Biochemist: The target is the electron transfer flavoprotein alpha/beta-subunit N-terminal domain-containing protein from an unclassified Devosia.

Target sequence: MFELAAAKLVWDLDEVKTFDLRAQAVETALSAVEPGARLILALGEGSDSQKLASLLTANGFGRSILTLIENLGQGDEQLRSQMAEFFMLADVGRNAICAVSVVAVPQGAPTSNTTPGPWG

Starting minibinder sequence: SRAALVRSIRRQLESFLEFPLEAFQRGPEEIDDAVLRAMADQAAGYLKRARSRRDLEELLREFEELLRDYGREGGPRQRRFFEEMIRRVRRRV

Predicted starting complex, target first:
Amino acid sequence: MFELAAAKLVWDLDEVKTFDLRAQAVETALSAVEPGARLILALGEGSDSQKLASLLTANGFGRSILTLIENLGQGDEQLRSQMAEFFMLADVGRNAICAVSVVAVPQGAPTSNTTPGPWG
Amino acid sequence: SRAALVRSIRRQLESFLEFPLEAFQRGPEEIDDAVLRAMADQAAGYLKRARSRRDLEELLREFEELLRDYGREGGPRQRRFFEEMIRRVRRRV
Repeated sequence: MFELAAAKLVWDLDEVKTFDLRAQAVETALSAVEPGARLILALGEGSDSQKLASLLTANGFGRSILTLIENLGQGDEQLRSQMAEFFMLADVGRNAICAVSVVAVPQGAPTSNTTPGPWG
Repeated sequence: SRAALVRSIRRQLESFLEFPLEAFQRGPEEIDDAVLRAMADQAAGYLKRARSRRDLEELLREFEELLRDYGREGGPRQRRFFEEMIRRVRRRV
């Protein structure tokens, strides 16, 4: 499972942190979250990917790229990628895998302070 | 088969493109270097699945055309983002 997912992303599994969310709470993945980290998570519940996206966003990693892989290795395999802060999928199958490329939200450019935008 | 692999890679690249448009439409108005690096790494990874340099270059050309189309449909920020992404992906493959 994790080996095939890493192959689809062309990631070196030796450098990837893996989590089986059928056996662990989603929050346990936070200990591996740092800029540039790569995670692959086997989802245990349909809401696990949304919980993960929310946790990443709340912890300053909202620009992380989540790739949801459904039906991995089957003819109806599907991949979909989204930034954590825009991730809106709540109903995901039990065979789903979520891959994360961790990206920190900038604390501010060297030439700018925080500015609230009209976009919210 | 080779054809099935090429179709698989194309689907990965197309699904990946929806990501940048949604970011510009729904969230922060700027994309930083770390986001571009992560996206380019992932797109380059998909392209490297190709079995031959010829297939990789064909897929890359198609991907670049899609990125340029998206840039033309958006404003200057979207165009700059996609042009920079093209440069980064090319460098990686």

Structural biologist: Every structure and outcome here is computed, with each verdict drawn from a predicted interface rather than an assay.

Biochemist: The first mutant combines F19Y and Y46G. Binder F19, in helix 1, rests against target Q82 and M83, and Y46, in helix 2, against target L9. What happens?

Structural biologist: The pair is strongly disfavored by the calculation, and no reliable binding arrangement emerges. Glycine removes the ring covering target L9 and may loosen the helix, while tyrosine adds a hydroxyl that could be costly to bury. Either or both could be responsible.

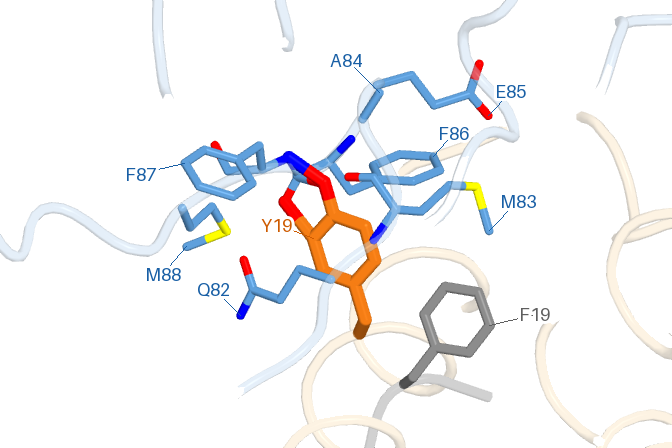
F19Y near target Q82, M83 and F86, with the old side chain in gray, the new one in orange and target residues in blue. These views use one predicted model apiece and draw its polar contacts as dashes; the text goes by what most predictions agree on, which may be fewer bonds.

Biochemist: What about F19W alone, enlarging the ring beside target Q82 and M83?

Structural biologist: It underperforms in silico. Tryptophan keeps both neighbors, adds target I65 and S81, and hydrogen-bonds to the S81 backbone. However, binder F16 loses its own contact with S81, so the larger ring may be making room at a neighbor's expense.

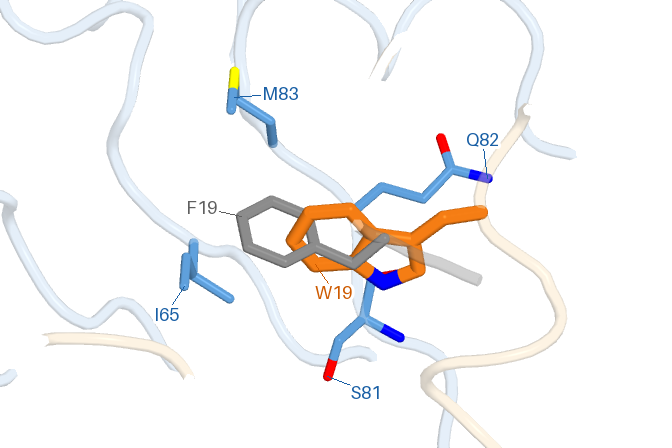
F19W among target I65, S81, Q82 and M83.

Biochemist: Binder P28 lies in a loop, touching target R63 and F86. How does P28Y fare?

Structural biologist: It is a predicted gain and enters the parent sequence. Tyrosine hydrogen-bonds to target E85 and nestles against F86, P118 and W119. The binder shifts, bringing its D32 and V35 against target W119, while its Q12 loses a hydrogen bond to the target K8 backbone. A ring with a polar tip plausibly suits this aromatic patch with an acidic edge.

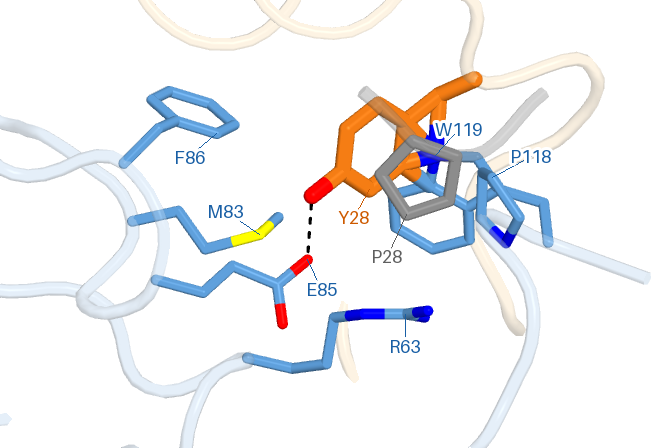
P28Y with target R63, E85, F86, P118 and W119, the old binder overlaid on the new pose.

Biochemist: Binder R77, in helix 4, has no consistent contact with the target. What does R77D do?

Structural biologist: The calculation disfavors it relative to the new parent sequence. Aspartate finds no steady partner either, yet binder D32 and V35 come away from target W119. The charge reversal may act indirectly, but the contacts don't show how.

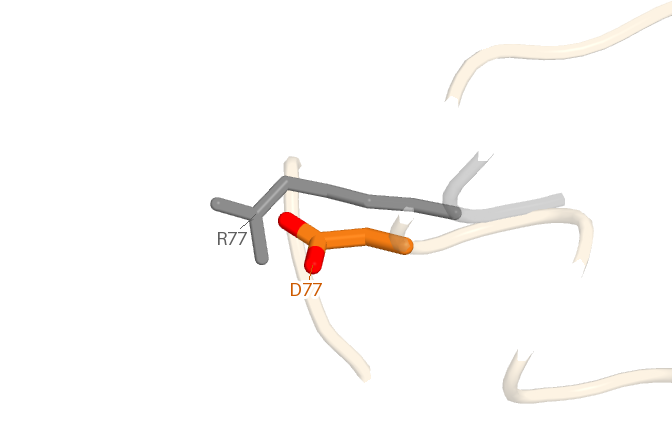
R77D, with no target residue near enough to draw.

Biochemist: Next come Q12D and E30S together. Binder Q12, in helix 1, leans on target L79, and loop residue E30 just grazes target W119.

Structural biologist: This mutant outperforms the parent sequence in silico, and both mutations are kept. D12 retains target L79 despite sitting near the similarly charged E77, and S30 has no lasting contact. Binder R11 gains a salt bridge to target E77 and a hydrogen bond to its backbone, and binder R49 bonds to the target K8 backbone. These may outweigh the loss of target W119 contacts by binder D32 and V35, though neither mutation can be credited separately.

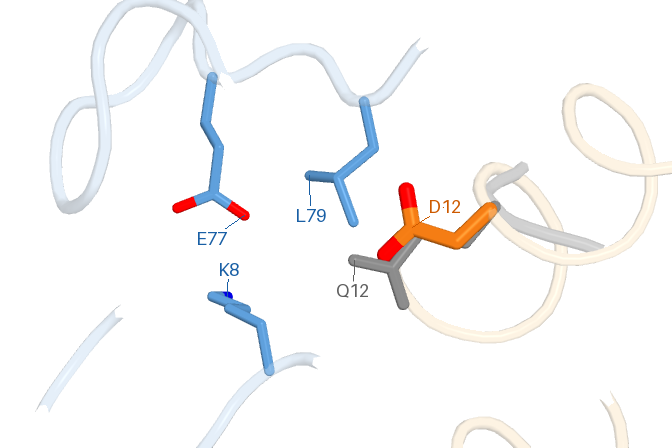
Q12D beside target K8, E77 and L79.

Biochemist: And F82L? That binder phenylalanine is in helix 4, without a regular partner on the target.

Structural biologist: It gives a large predicted loss, and the binder can no longer be placed with confidence. Interface contacts don't explain this. Perhaps the ring supports the binder's own fold in a way the smaller leucine cannot.

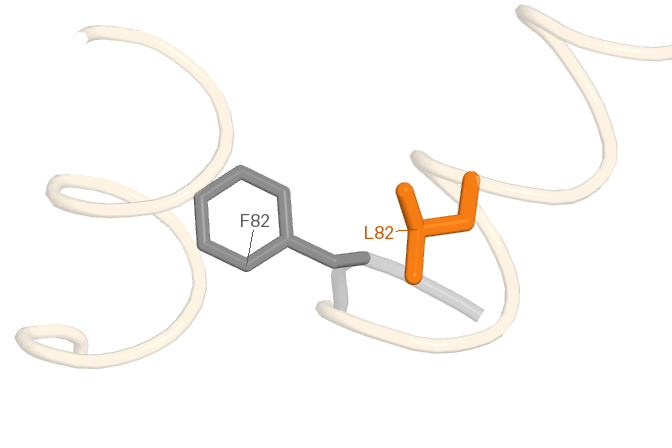
F82L overlaid on the earlier pose, with no target residue close enough to show.

Biochemist: Binder D41, in helix 2, only brushes target R38. What follows from D41P?

Structural biologist: It is predicted to be severely damaging, leaving no dependable model of the complex. Proline lacks the backbone amide hydrogen that a helix uses, so distortion of helix 2 is a likelier cause than losing that faint contact.

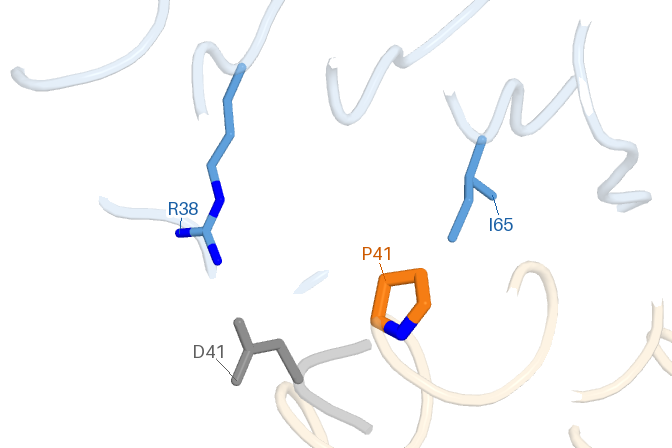
D41P superimposed on the earlier pose, near target R38 and I65.

Biochemist: Binder Y28 currently lies against target F86 and W119. How does Y28I compare?

Structural biologist: It underperforms by a wide margin in silico, and the binding arrangement becomes uncertain. Tyrosine now ranks above both proline and isoleucine, suggesting that hydrophobicity alone is insufficient. Its flat ring, reach or hydroxyl may be what counts.

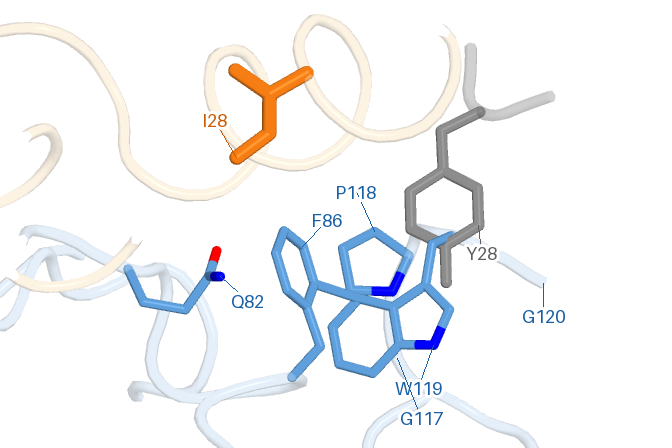
Y28I placed on the earlier pose, beside target F86, P118 and W119.

Biochemist: Suppose D12S is paired with A38L. Binder D12 touches target L79 near E77, while A38, in helix 2, skims target I65, S101 and V103.

Structural biologist: That pair is heavily disfavored by the calculation. S12 makes only glancing contact with target K8 and L79. L38 settles against target I65 and S101, but binder V35 loses target R63, and binder Q42 loses target L9 and T67. Leucine might wedge helix 2 away, although the serine could also contribute.

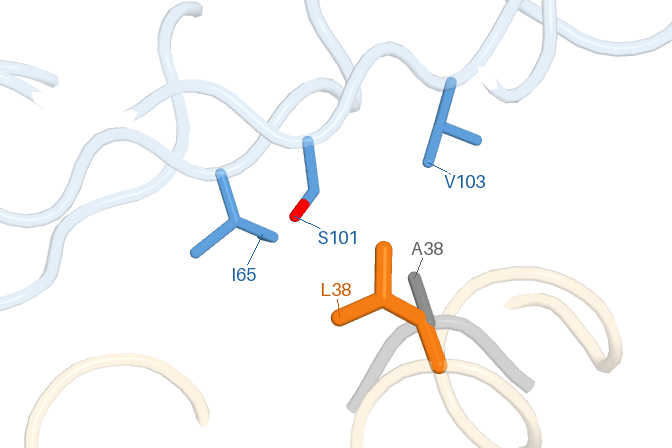
A38L facing target I65, S101 and V103.

Biochemist: One turn earlier in that helix, binder A34 lightly touches target V103. What about A34T?

Structural biologist: The predicted loss is large. Threonine still only grazes V103, while the binder shifts and its E22 leaves target F86. A beta-branched residue is less comfortable in a helix than alanine and may crowd this spot, but the contacts hardly account for so big an effect.

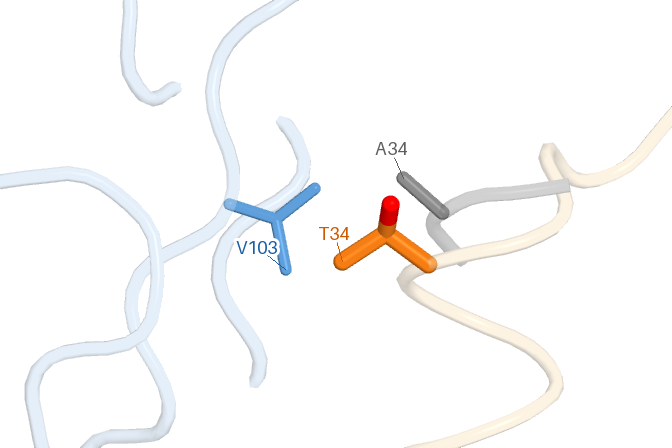
A34T next to target V103.

Biochemist: Binder Q42, also in helix 2, contacts target L9 and hydrogen-bonds to T67. How does Q42P do?

Structural biologist: It is predicted to be highly damaging, with no trustworthy placement of the binder. Proline removes the hydrogen-bonding side chain and probably disrupts the helix too, and those costs can't be separated here.

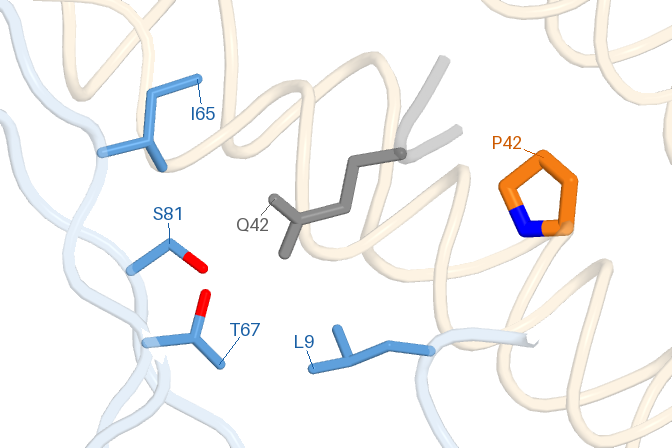
Q42P overlaid on the earlier pose, with target L9, I65, T67 and S81.

Biochemist: In the parent sequence, binder F19 is surrounded by target I65, S81, Q82, M83 and F86. What does F19H give?

Structural biologist: A large predicted loss, and the complex is too uncertain to assign contacts. Histidine keeps a ring but is much more polar, which probably suits the target's isoleucine, methionine and phenylalanine poorly.

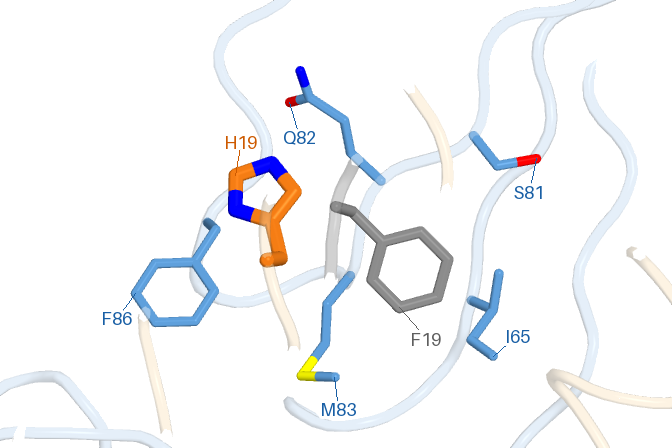
F19H with target I65, S81, Q82, M83 and F86.

Biochemist: Binder R49, in helix 2, lies along target K8 and V10, bonding to the K8 backbone despite their shared positive charge. What happens with R49I?

Structural biologist: The calculation strongly disfavors it. Isoleucine keeps only target V10. Binder D12 gains a salt bridge to target K8, and binder Q42 trades its L9 packing and T67 bond for hydrogen bonds to target W11 and the L9 backbone. Binder Y46 also loses L9. Arginine's long reach may hold this region in a better arrangement, even at the price of some repulsion.

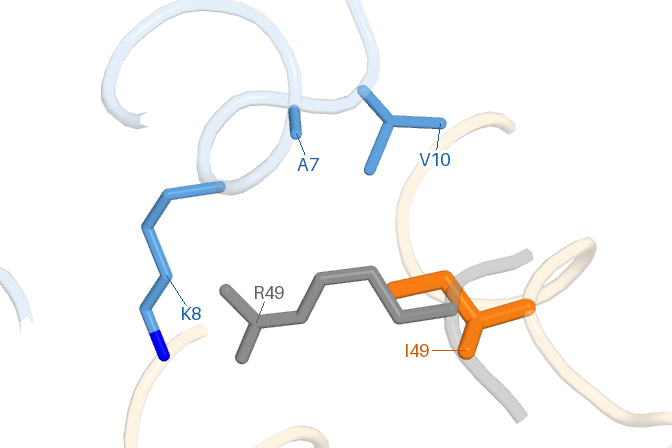
R49I beside target A7, K8 and V10.

Biochemist: Back at binder F19, amid target I65, S81, Q82, M83 and F86, how does F19M fare?

Structural biologist: It is predicted to be advantageous and joins the parent sequence. Methionine keeps all those neighbors except F86, while binder R49 loses its bond to the target K8 backbone. A flexible, nonpolar chain may fit this surface more easily than rigid phenylalanine, bulky tryptophan or polar histidine.

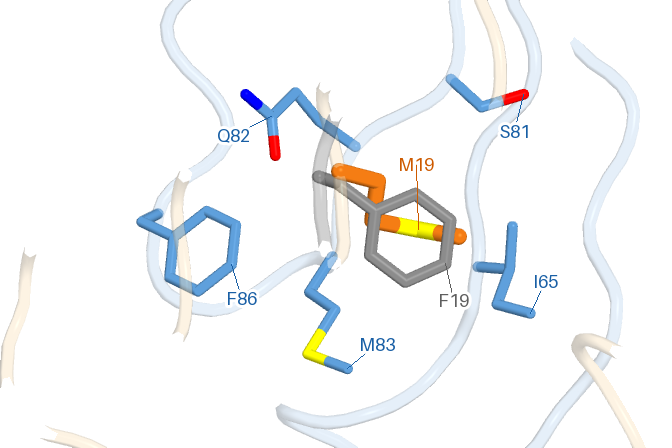
F19M amid target I65, S81, Q82, M83 and F86.

Biochemist: Consider E22S with F24N, both in helix 1. Binder E22 rests on target F86, and F24 has no persistent target contact.

Structural biologist: The mutant underperforms in silico. S22 still meets F86, and N24 remains unengaged. The binder shifts and its R49 regains the target K8 backbone bond, but its Y28 loses target E85 and F86. Dislodging that tyrosine may be the cost, though which mutation does it is unresolved.

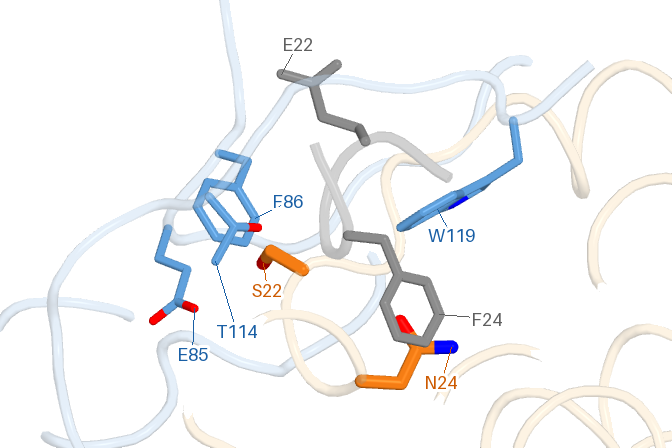
E22S and F24N with target E85, F86, T114 and W119, the old binder superimposed on the new pose.

Biochemist: Binder R26, toward the end of helix 1, also touches target F86. What about R26A?

Structural biologist: It is sharply disfavored by the calculation. Alanine still contacts F86, but the binder moves, separating its M19 from target M83 and its Q42 from target L9. The longer side chain may help set how the whole binder sits.

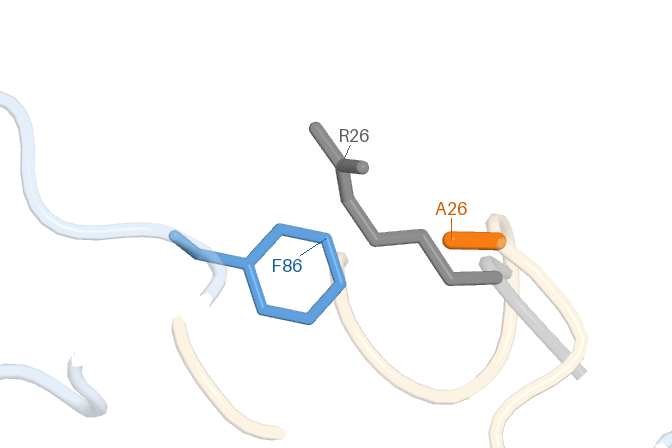
R26A beside target F86, with the old binder aligned to the new pose.

Biochemist: R77D comes up again, now in the parent sequence carrying Q12D, E30S and F19M as well as P28Y. Binder R77 still has no steady target partner. What results?

Structural biologist: Here it is predicted to be tolerated, with essentially no change, and it isn't adopted. D77 stays unengaged, while binder R49 recovers its bond to the target K8 backbone. The earlier penalty may depend on the surrounding sequence or reflect variation between predictions.

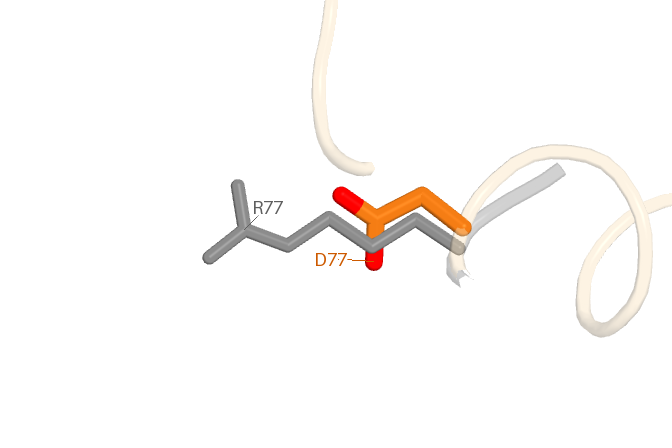
R77D, with no target residue within drawing distance.

Biochemist: Binder R49 now rests against target K8, close to its positive charge. How does R49S compare?

Structural biologist: It brings a large predicted loss. Serine scarcely reaches target V10, the binder shifts, and its Q42 loses target L9. Both serine and isoleucine remove the repulsion and still fare much worse, suggesting that arginine's length and polar tip matter more.

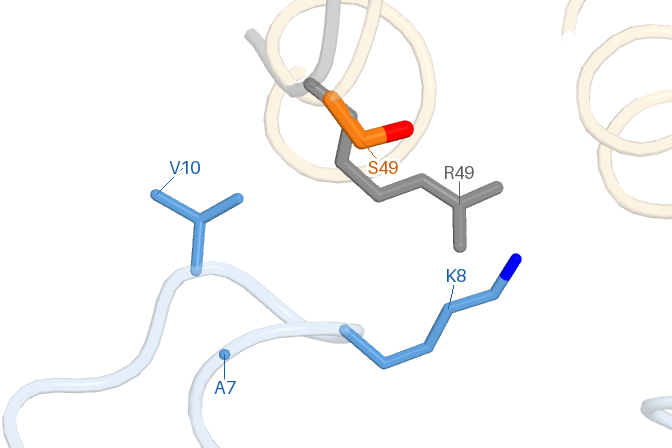
R49S near target A7, K8 and V10.

Biochemist: Which design comes out best overall?

Structural biologist: The one carrying Q12D, F19M, P28Y and E30S. It far outperforms the starting design in silico, and its interface is confidently predicted.

Final sequence: SRAALVRSIRRDLESFLEMPLEAFQRGYESIDDAVLRAMADQAAGYLKRARSRRDLEELLREFEELLRDYGREGGPRQRRFFEEMIRRVRRRV

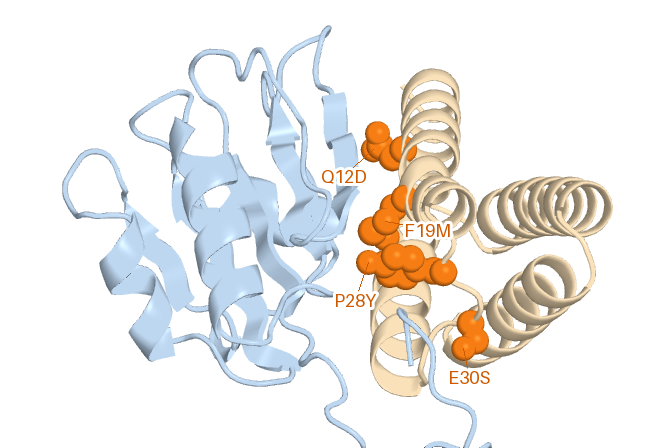
The whole final complex, with the target in pale blue, the binder in pale orange and the side chains changed by Q12D, F19M, P28Y and E30S as orange spheres.

Biochemist: So what does this target want from a binder?

Structural biologist: The predictions favor two helices and their connecting loop, covering the target's strands and the loops beside them. In helix 1, they prefer a flexible, nonpolar methionine at binder position 19, against target I65 and S81 through M83. Nearby, binder R11 and S15 hydrogen-bond to the target backbone at E77 and L79, and binder F16 meets target S81, though those positions are untested. In the loop, position 28 does best as tyrosine, with its ring against target F86 and W119 and a hydrogen bond to E85, while binder D32 forms a salt bridge with target R63. Binder D12 and S30 are supported only as a pair.

In helix 2, the favored design uses Q42 to hydrogen-bond to target T67 and S81, and aromatic Y46 to cover target L9 and L79. Long arginines are preferred at binder position 49, beside target K8, and back in helix 1 at position 26, beside target F86.

The predictions argue against prolines in binder helix 2, tryptophan or histidine at 19, isoleucine at 28, and shorter side chains at 26 or 49. They also favor keeping alanine at 34, and less certainly at 38, along with binder F82, even though it makes no steady contact with the target.